# A minibinder interface on the *Mobiluncus* DUF3168 domain-containing protein

A threonine at the end of a helix presented its backbone for hydrogen bonding at this site on the target, the DUF3168 domain-containing protein from *Mobiluncus*. Around it lay a helical surface and a set of strands bearing valines and glutamates. The binder was a helical miniprotein of 79 residues.

Target sequence: MFTLEPARETARNLNTIFTRTQTRAIATLDPTEVTPGVHANRVIALVTAPDYTFTGTSVFEAEWEIWLIAPGAQDIETAWETLETTLEVFRQTYQVTQVKSATYQPANGASFPALICSFETVHTTNQ

Starting binder sequence: SPRAEARALIERIRRSKSVDEQRDLFDQIVGLVPRDPEILVQAFQAILETANRLGNFNGEQLELQRRAARALAAAERAQ

A model of the two together, with the target as the first chain:
Amino acid sequence: MFTLEPARETARNLNTIFTRTQTRAIATLDPTEVTPGVHANRVIALVTAPDYTFTGTSVFEAEWEIWLIAPGAQDIETAWETLETTLEVFRQTYQVTQVKSATYQPANGASFPALICSFETVHTTNQ
Amino acid sequence: SPRAEARALIERIRRSKSVDEQRDLFDQIVGLVPRDPEILVQAFQAILETANRLGNFNGEQLELQRRAARALAAAERAQ
Repeated sequence: MFTLEPARETARNLNTIFTRTQTRAIATLDPTEVTPGVHANRVIALVTAPDYTFTGTSVFEAEWEIWLIAPGAQDIETAWETLETTLEVFRQTYQVTQVKSATYQPANGASFPALICSFETVHTTNQ
Repeated sequence: SPRAEARALIERIRRSKSVDEQRDLFDQIVGLVPRDPEILVQAFQAILETANRLGNFNGEQLELQRRAARALAAAERAQ
């Protein structure tokens, strides 16, 4: 399905980059992986569904808001430093247009500090 | 033939590490086959595959991708 594949590709690219740069982060499309991941002391890059804009018959742009979610820590400075480290890797790779501070709260559990990173990618429907 | 020449240039895009070189090669492809969406899709895919392989989606790469998307859209409208 072409609408899901850009999200999968983005997660794969991020995980490749995190591994290559030895960044303590994992990208996932699955929100149920957030709490276990942050409890394992990793930033979780949660890839959500993008907004799509078709600019031609077989071309479209995806607009992303990807959440970087840090482990909840007693030391907020450590959480912020971890997010900034991960964001710097992210910014070197993608043309980030906006970063918003946020709090990620799963339906039943602790909240975690987060950054929402906005960027765009270009795709083809593969004719 | 123009199509054969364009396909050879697509292969050069796949081997290139330079966004400037990829842009120049892509512009040559458009010059050869401006109304051929099938080949222009292949050129666009080569640009995307190269960006994925190099882990590079910054502003210069994004501008190249948008340039390629516009050329492809124009070829599609010419059909």

All structures and binding outcomes described here were predicted computationally, and none was measured.

In the starting design, the loop between binder helices 3 and 4 met that threonine, target T93, while the two helices lay against the target's strands. Each mutant was compared with its parent, meaning the best design at that point in the series.

## The target's strands and adjoining loop

The model indicated that F44Q, in binder helix 3, weakened the interface with the target. The parent's phenylalanine had rested on target strand residues V59, V122, H123 and T124, whereas the mutant could not be placed reliably. A polar amide was probably a poor match for this valine-rich patch, since burying it costs hydrogen bonds to water. The mutation was not kept.

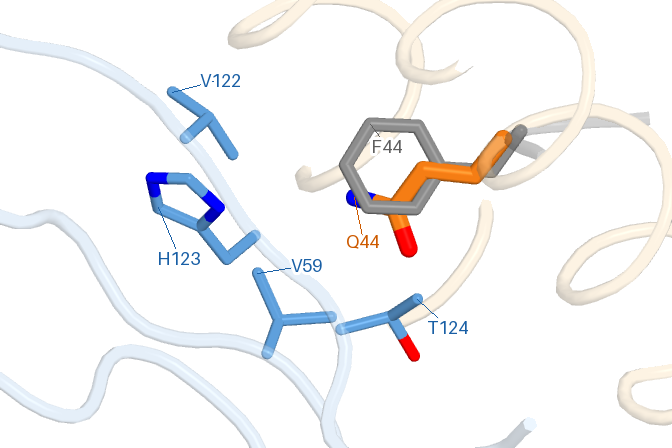
Binder mutation F44Q beside target V59, V122, H123 and T124, with the old side chain in gray, the new one in orange and target residues in blue. The close-ups each come from a single predicted structure, whose polar contacts are dashed; the text goes by what most predictions agree on, which may be fewer bonds.

In silico, E76L in helix 4 lowered the expected affinity. The glutamate had lain against target T57 and formed hydrogen bonds with the backbone of target T57 and S58 and with the S58 side chain. Leucine has no side-chain atoms able to accept such bonds, which may explain why no dependable binding arrangement emerged. The parent was retained.

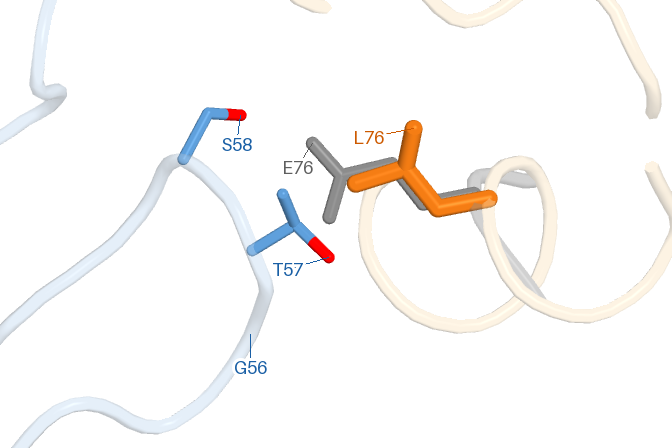
Binder mutation E76L, superimposed on the parent's pose, with target G56, T57 and S58.

A polar substitution at the same position, E76T, also tended to worsen predicted binding, and the placement of this mutant was uncertain. Threonine can form hydrogen bonds, but it is short and uncharged, and its β-branching is unfavorable in a helix. Polarity alone appeared insufficient to engage target T57 and S58, and E76 stayed.

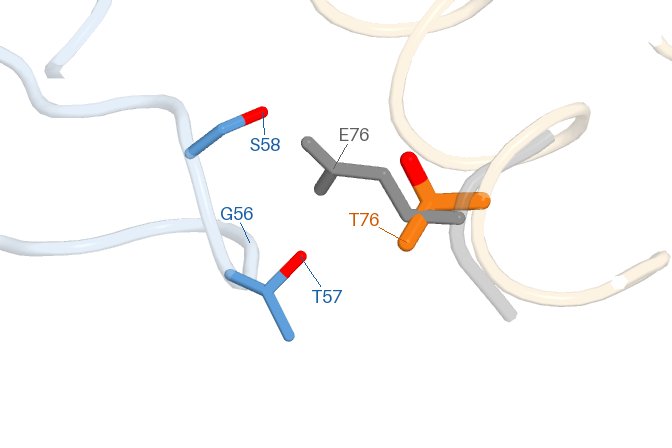
Binder mutation E76T near target G56, T57 and S58.

Once R66M was made in helix 4, the binder was predicted to grip the target more loosely than the parent did. The arginine had formed salt bridges with target strand residues E61 and E120, and the mutant gave no trustworthy complex. Methionine is also long and flexible but is neutral, which pointed to the lost positive charge as the likely cause. It was not carried forward.

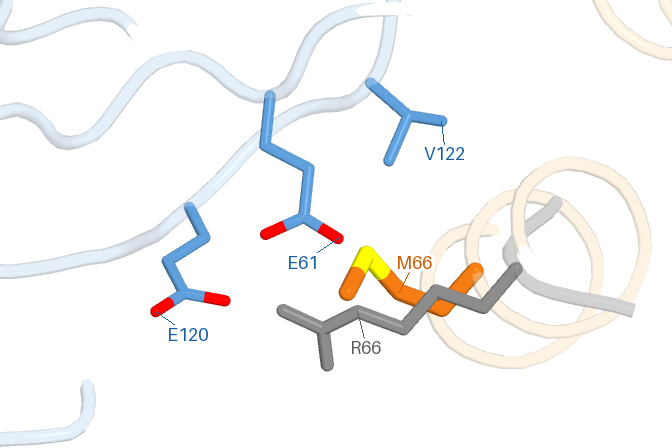
Binder mutation R66M with target E61, E120 and V122.

## The binder loop and nearby salt bridges

The computed verdict on N58S, in the binder loop, was worsened binding. The parent's N58 had made a backbone-to-backbone hydrogen bond with target T93, and the mutant's position on the target was unresolved. Serine can offer the same backbone bond, so this contact did not explain the result, although asparagine may have better supported the loop's shape. N58 was retained.

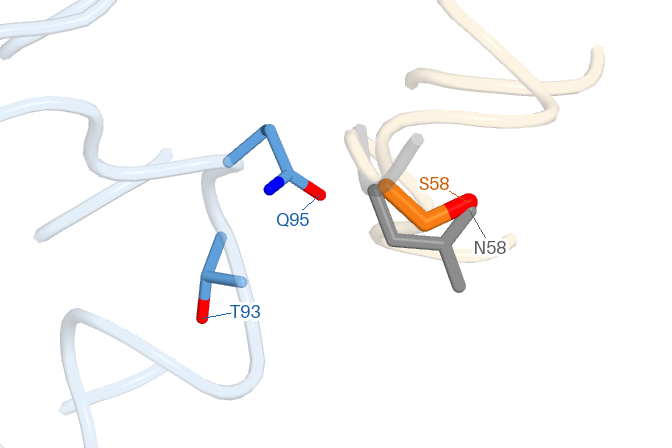
Binder mutation N58S beside target T93 and Q95.

According to the model, R66N weakened the interface. The parent's salt bridges to target E61 and E120 were no longer possible, and no reliable pose was obtained. That a neutral polar residue fell short, as the neutral nonpolar one had, supported the inference that these glutamates favored a positively charged partner. The starting design remained the parent.

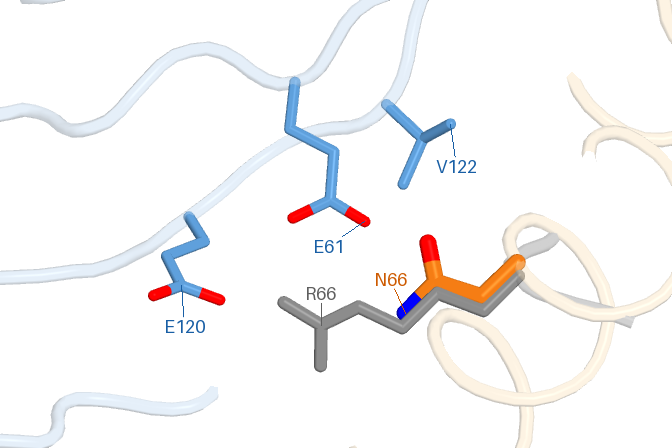
Binder mutation R66N, overlaid on the parent's pose, with target E61, E120 and V122.

In silico, the loop mutation G55L raised the expected affinity by a large margin. Glycine had only grazed target R20 and T93, whereas leucine settled onto N13, T16 and I17 of a target helix. Binder N58 also gained hydrogen bonds to the backbone of target R91 and Q92 and came to rest against T93. The added side chain probably filled unused space, and replacing a flexible glycine may have steadied the rest of the loop. This mutant became the parent.

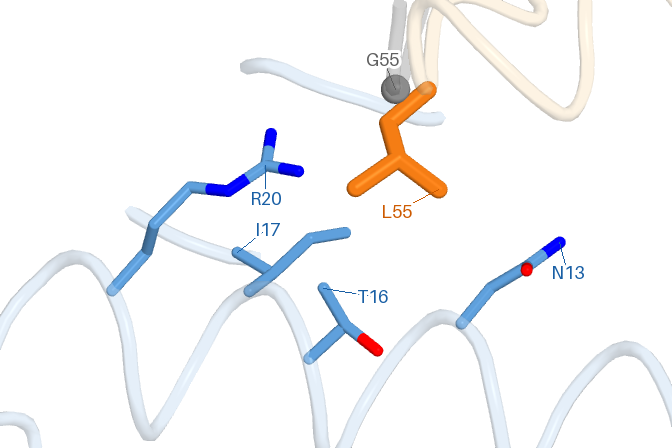
Binder mutation G55L with target N13, T16, I17 and R20.

## The faces of binder helices 3 and 4

The next mutation, F44L, tended to improve predicted binding. Leucine kept the phenylalanine's contacts with target V59 and T124 but gave up those with V122 and H123. Elsewhere, binder Q45 gained packing against target T124, binder L48 shifted from target T124 to V122, and binder R66 gained packing against target E61. Binder V41 lost contact with target N126, and binder N58 lost its bond to the backbone of target R91. Taken with F44Q, this suggested that the position needed a hydrophobic side chain, and that a smaller one let its neighbors sit more favorably. F44L was carried forward with G55L.

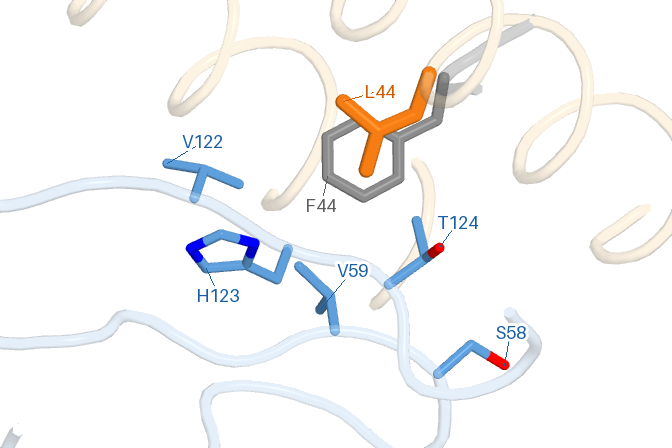
Binder mutation F44L among target S58, V59, V122, H123 and T124.

With Q45R in place in helix 3, the modelled binder held the target about as tightly as the parent did. Arginine, like glutamine, lay against target T124 and hydrogen-bonded to it. It exchanged a bond to the backbone of target N126 for packing against the terminal Q127. The trade appeared to be even, and the mutation was not adopted.

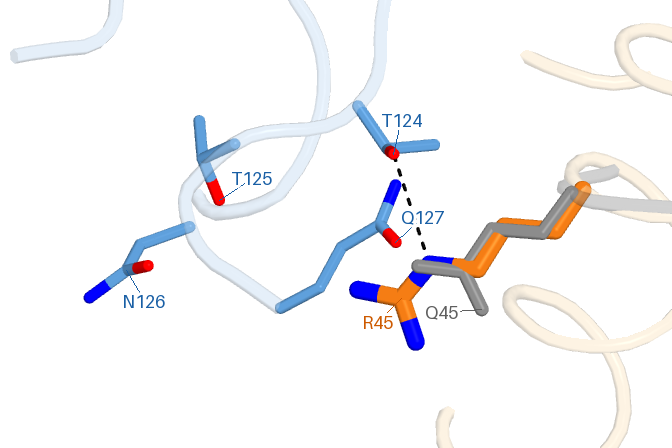
Binder mutation Q45R alongside target T124, T125, N126 and Q127.

For E76D, the computed verdict was worsened binding. Aspartate only skimmed target G56, T57 and S58, without the glutamate's hydrogen bonds. Binder L72 gained contact with target S58, while binder F57 lost contact with target N13. Because aspartate preserves the charge but is a methylene group shorter, reach was probably what it lacked. Together with E76L and E76T, this implied a need for a hydrogen-bond acceptor on a sufficiently long side chain, and E76 was kept.

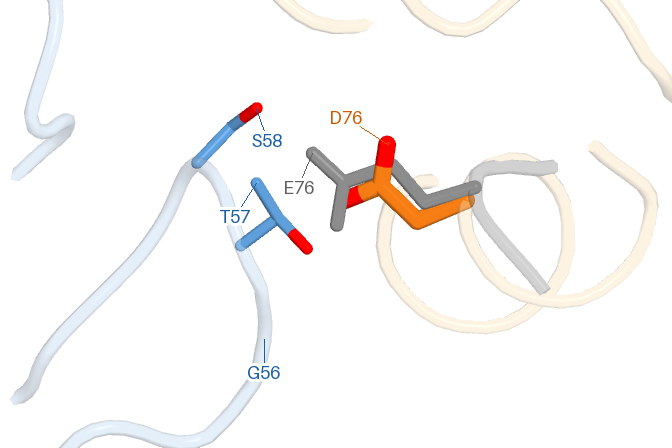
Binder mutation E76D near target G56, T57 and S58.

The model indicated that N52Q in helix 3 and L72V in helix 4, made together, strengthened the interface. Q52 kept the asparagine's hydrogen bond to target N13 but lost its bonding and packing with target E9. V72 sat against target V59, whereas the parent's L72 had only brushed target S58. In the binder loop, the L55 backbone gained a hydrogen bond to target T93, and N58 regained its bond to the target R91 backbone and met target Y94. Binder L48 lost its packing with target V122 and H123, as did binder L55 with target I17. The valine-to-valine contact or the reseated loop could have contributed, but neither mutation was tested alone. Both passed into the new parent.

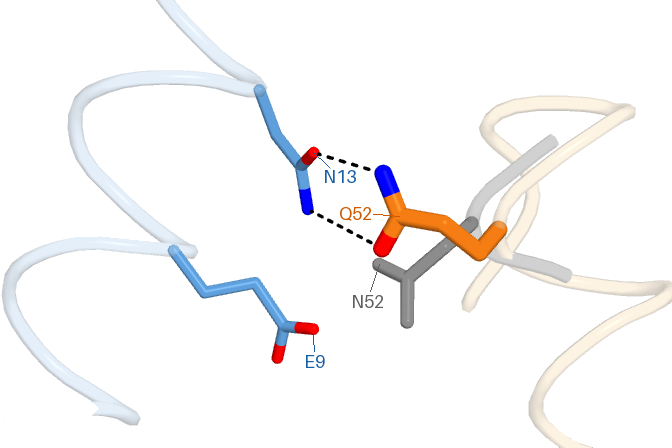
Binder mutation N52Q with target E9 and N13.

In silico, L48N in helix 3 left the expected affinity essentially unchanged. The leucine had made only marginal contact with target V122, H123 and T124. Asparagine formed a hydrogen bond to the backbone of target V122, and binder L44 gained packing against the same residue. The new bond may only have repaid the cost of removing water from the amide. L48 was retained.

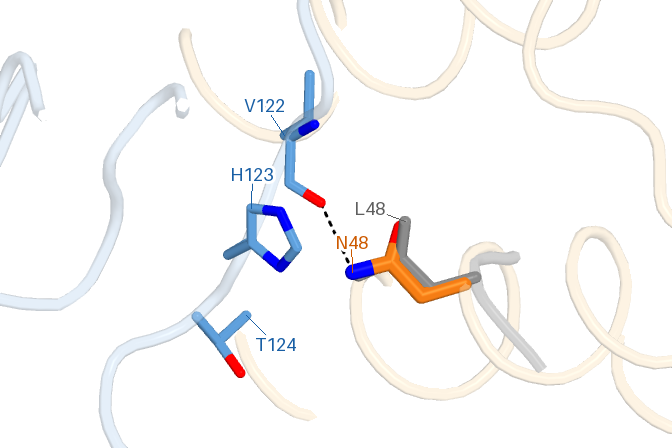
Binder mutation L48N beside target V122, H123 and T124.

## The target's helical surface

Combining L55Y in the loop with L62M in helix 4 greatly worsened predicted binding. Tyrosine kept the leucine's contacts with target N13 and T16, extended to I17 and R20 and hydrogen-bonded to T16, but the backbone bond to target T93 disappeared. M62 lay against target T121, whereas L62 had contacted target Q95. Binder N58 lost its bond to the target R91 backbone and its packing with target Y94 and Q95. Binder L44 and L48 gained contact with target V122, and binder F57 with target N13.

The added contacts apparently did not compensate for the disturbance along target R91 to Q95. The bulky ring may have displaced the binder loop, but its effect could not be separated from that of the methionine. Neither mutation was kept.

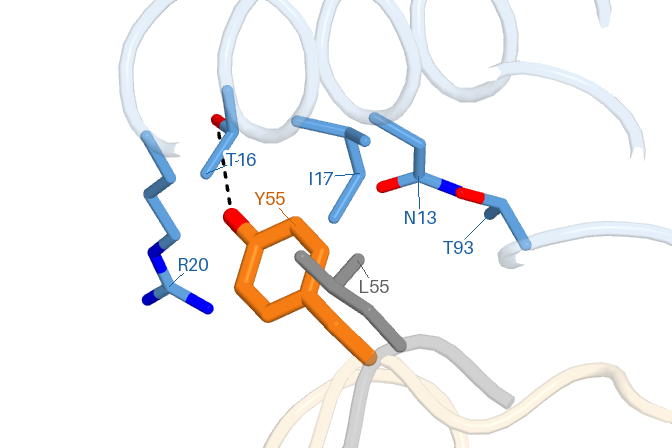
Binder mutation L55Y with target N13, T16, I17, R20 and T93.

## The target's C-terminal strand

Once R66K was made, the binder was predicted to grip the target about as tightly as the parent did. Lysine preserved the salt bridge to target E120 but not that to E61, and binder Q45 gained a hydrogen bond to the backbone of target N126. This tolerance fitted a preference for positive charge at position 66, although the neutral substitutions had been made in an earlier parent. Arginine stayed.

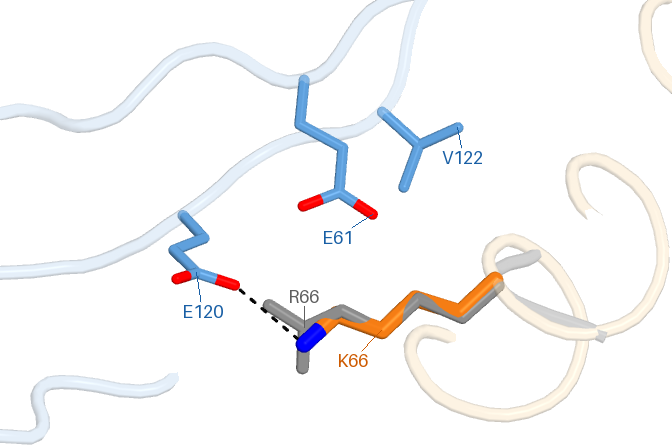
Binder mutation R66K with target E61, E120 and V122.

The computed verdict on V41L, in helix 3, was steady binding. Leucine kept the valine's contact with target T124 and also reached target S58, but binder Q45 lost its hydrogen bond to T124. The gain and the loss may have offset each other, and the parent was unchanged.

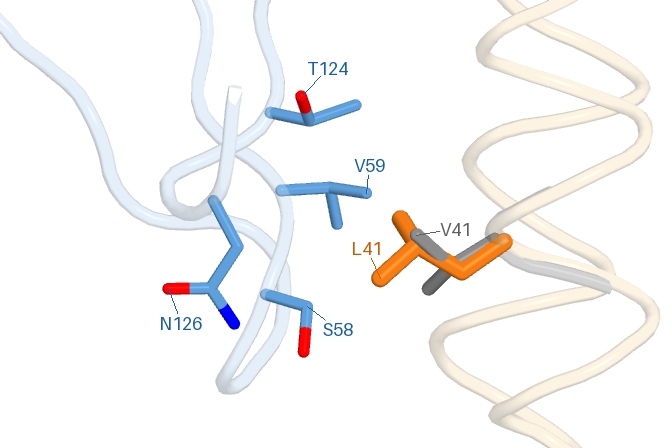
Binder mutation V41L near target S58, V59, T124 and N126.

According to the model, Q45E left the interface about as strong as the parent's. Glutamate reproduced the glutamine's hydrogen bond and packing with target T124. As neutral, positive and negative side chains all fared similarly here, charge seemed to matter little at this position. The mutation was not carried forward.

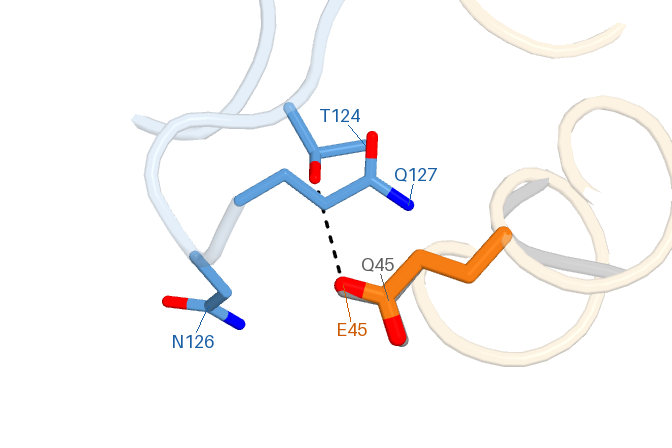
Binder mutation Q45E alongside target T124, N126 and Q127.

## The interface as a whole

The best design in the series carried F44L, N52Q, G55L and L72V. It ranked far above the starting design in predicted binding, and its interface was modelled with confidence.

Final binder sequence: SPRAEARALIERIRRSKSVDEQRDLFDQIVGLVPRDPEILVQALQAILETAQRLLNFNGEQLELQRRAARAVAAAERAQ

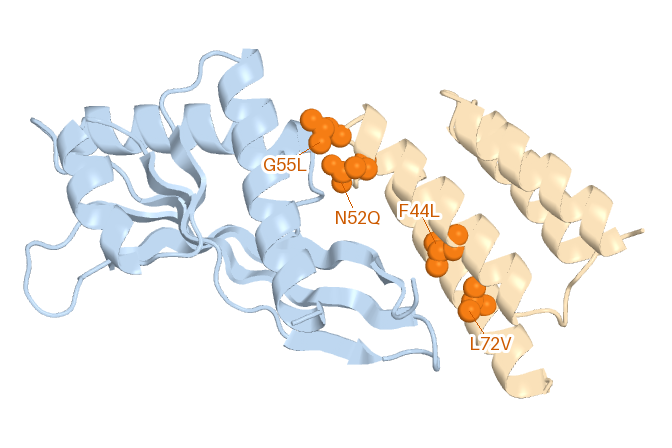
The whole final complex, with the target in pale blue, the binder in pale orange and the side chains that differ from the starting design as orange spheres.

The predictions favored a binder whose loop followed target R91 to Q95 closely, with backbone hydrogen bonds from binder L55, F57 and G59 and an asparagine at position 58. Leucine in place of glycine at binder position 55, resting on target N13 and T16, gave the largest predicted gain. Over the target's strands, the predictions favored a medium-sized hydrophobic residue at binder position 44 and a positive side chain at position 66 within reach of target E120. At position 76 they favored glutamate, which was long enough to bond with target T57 and S58. Binder Q52 and V72, facing target N13 and V59 respectively, were favored as a pair, while binder positions 41, 45 and 48 tolerated the substitutions tried.

The predictions disfavored glutamine at binder position 44, serine at 58, neutral residues at 66, shorter or nonpolar residues at 76, and the combination of Y55 with M62. Additional contacts did not by themselves improve modelled binding, least of all when they came at the expense of the loop's hydrogen bonds around target T93.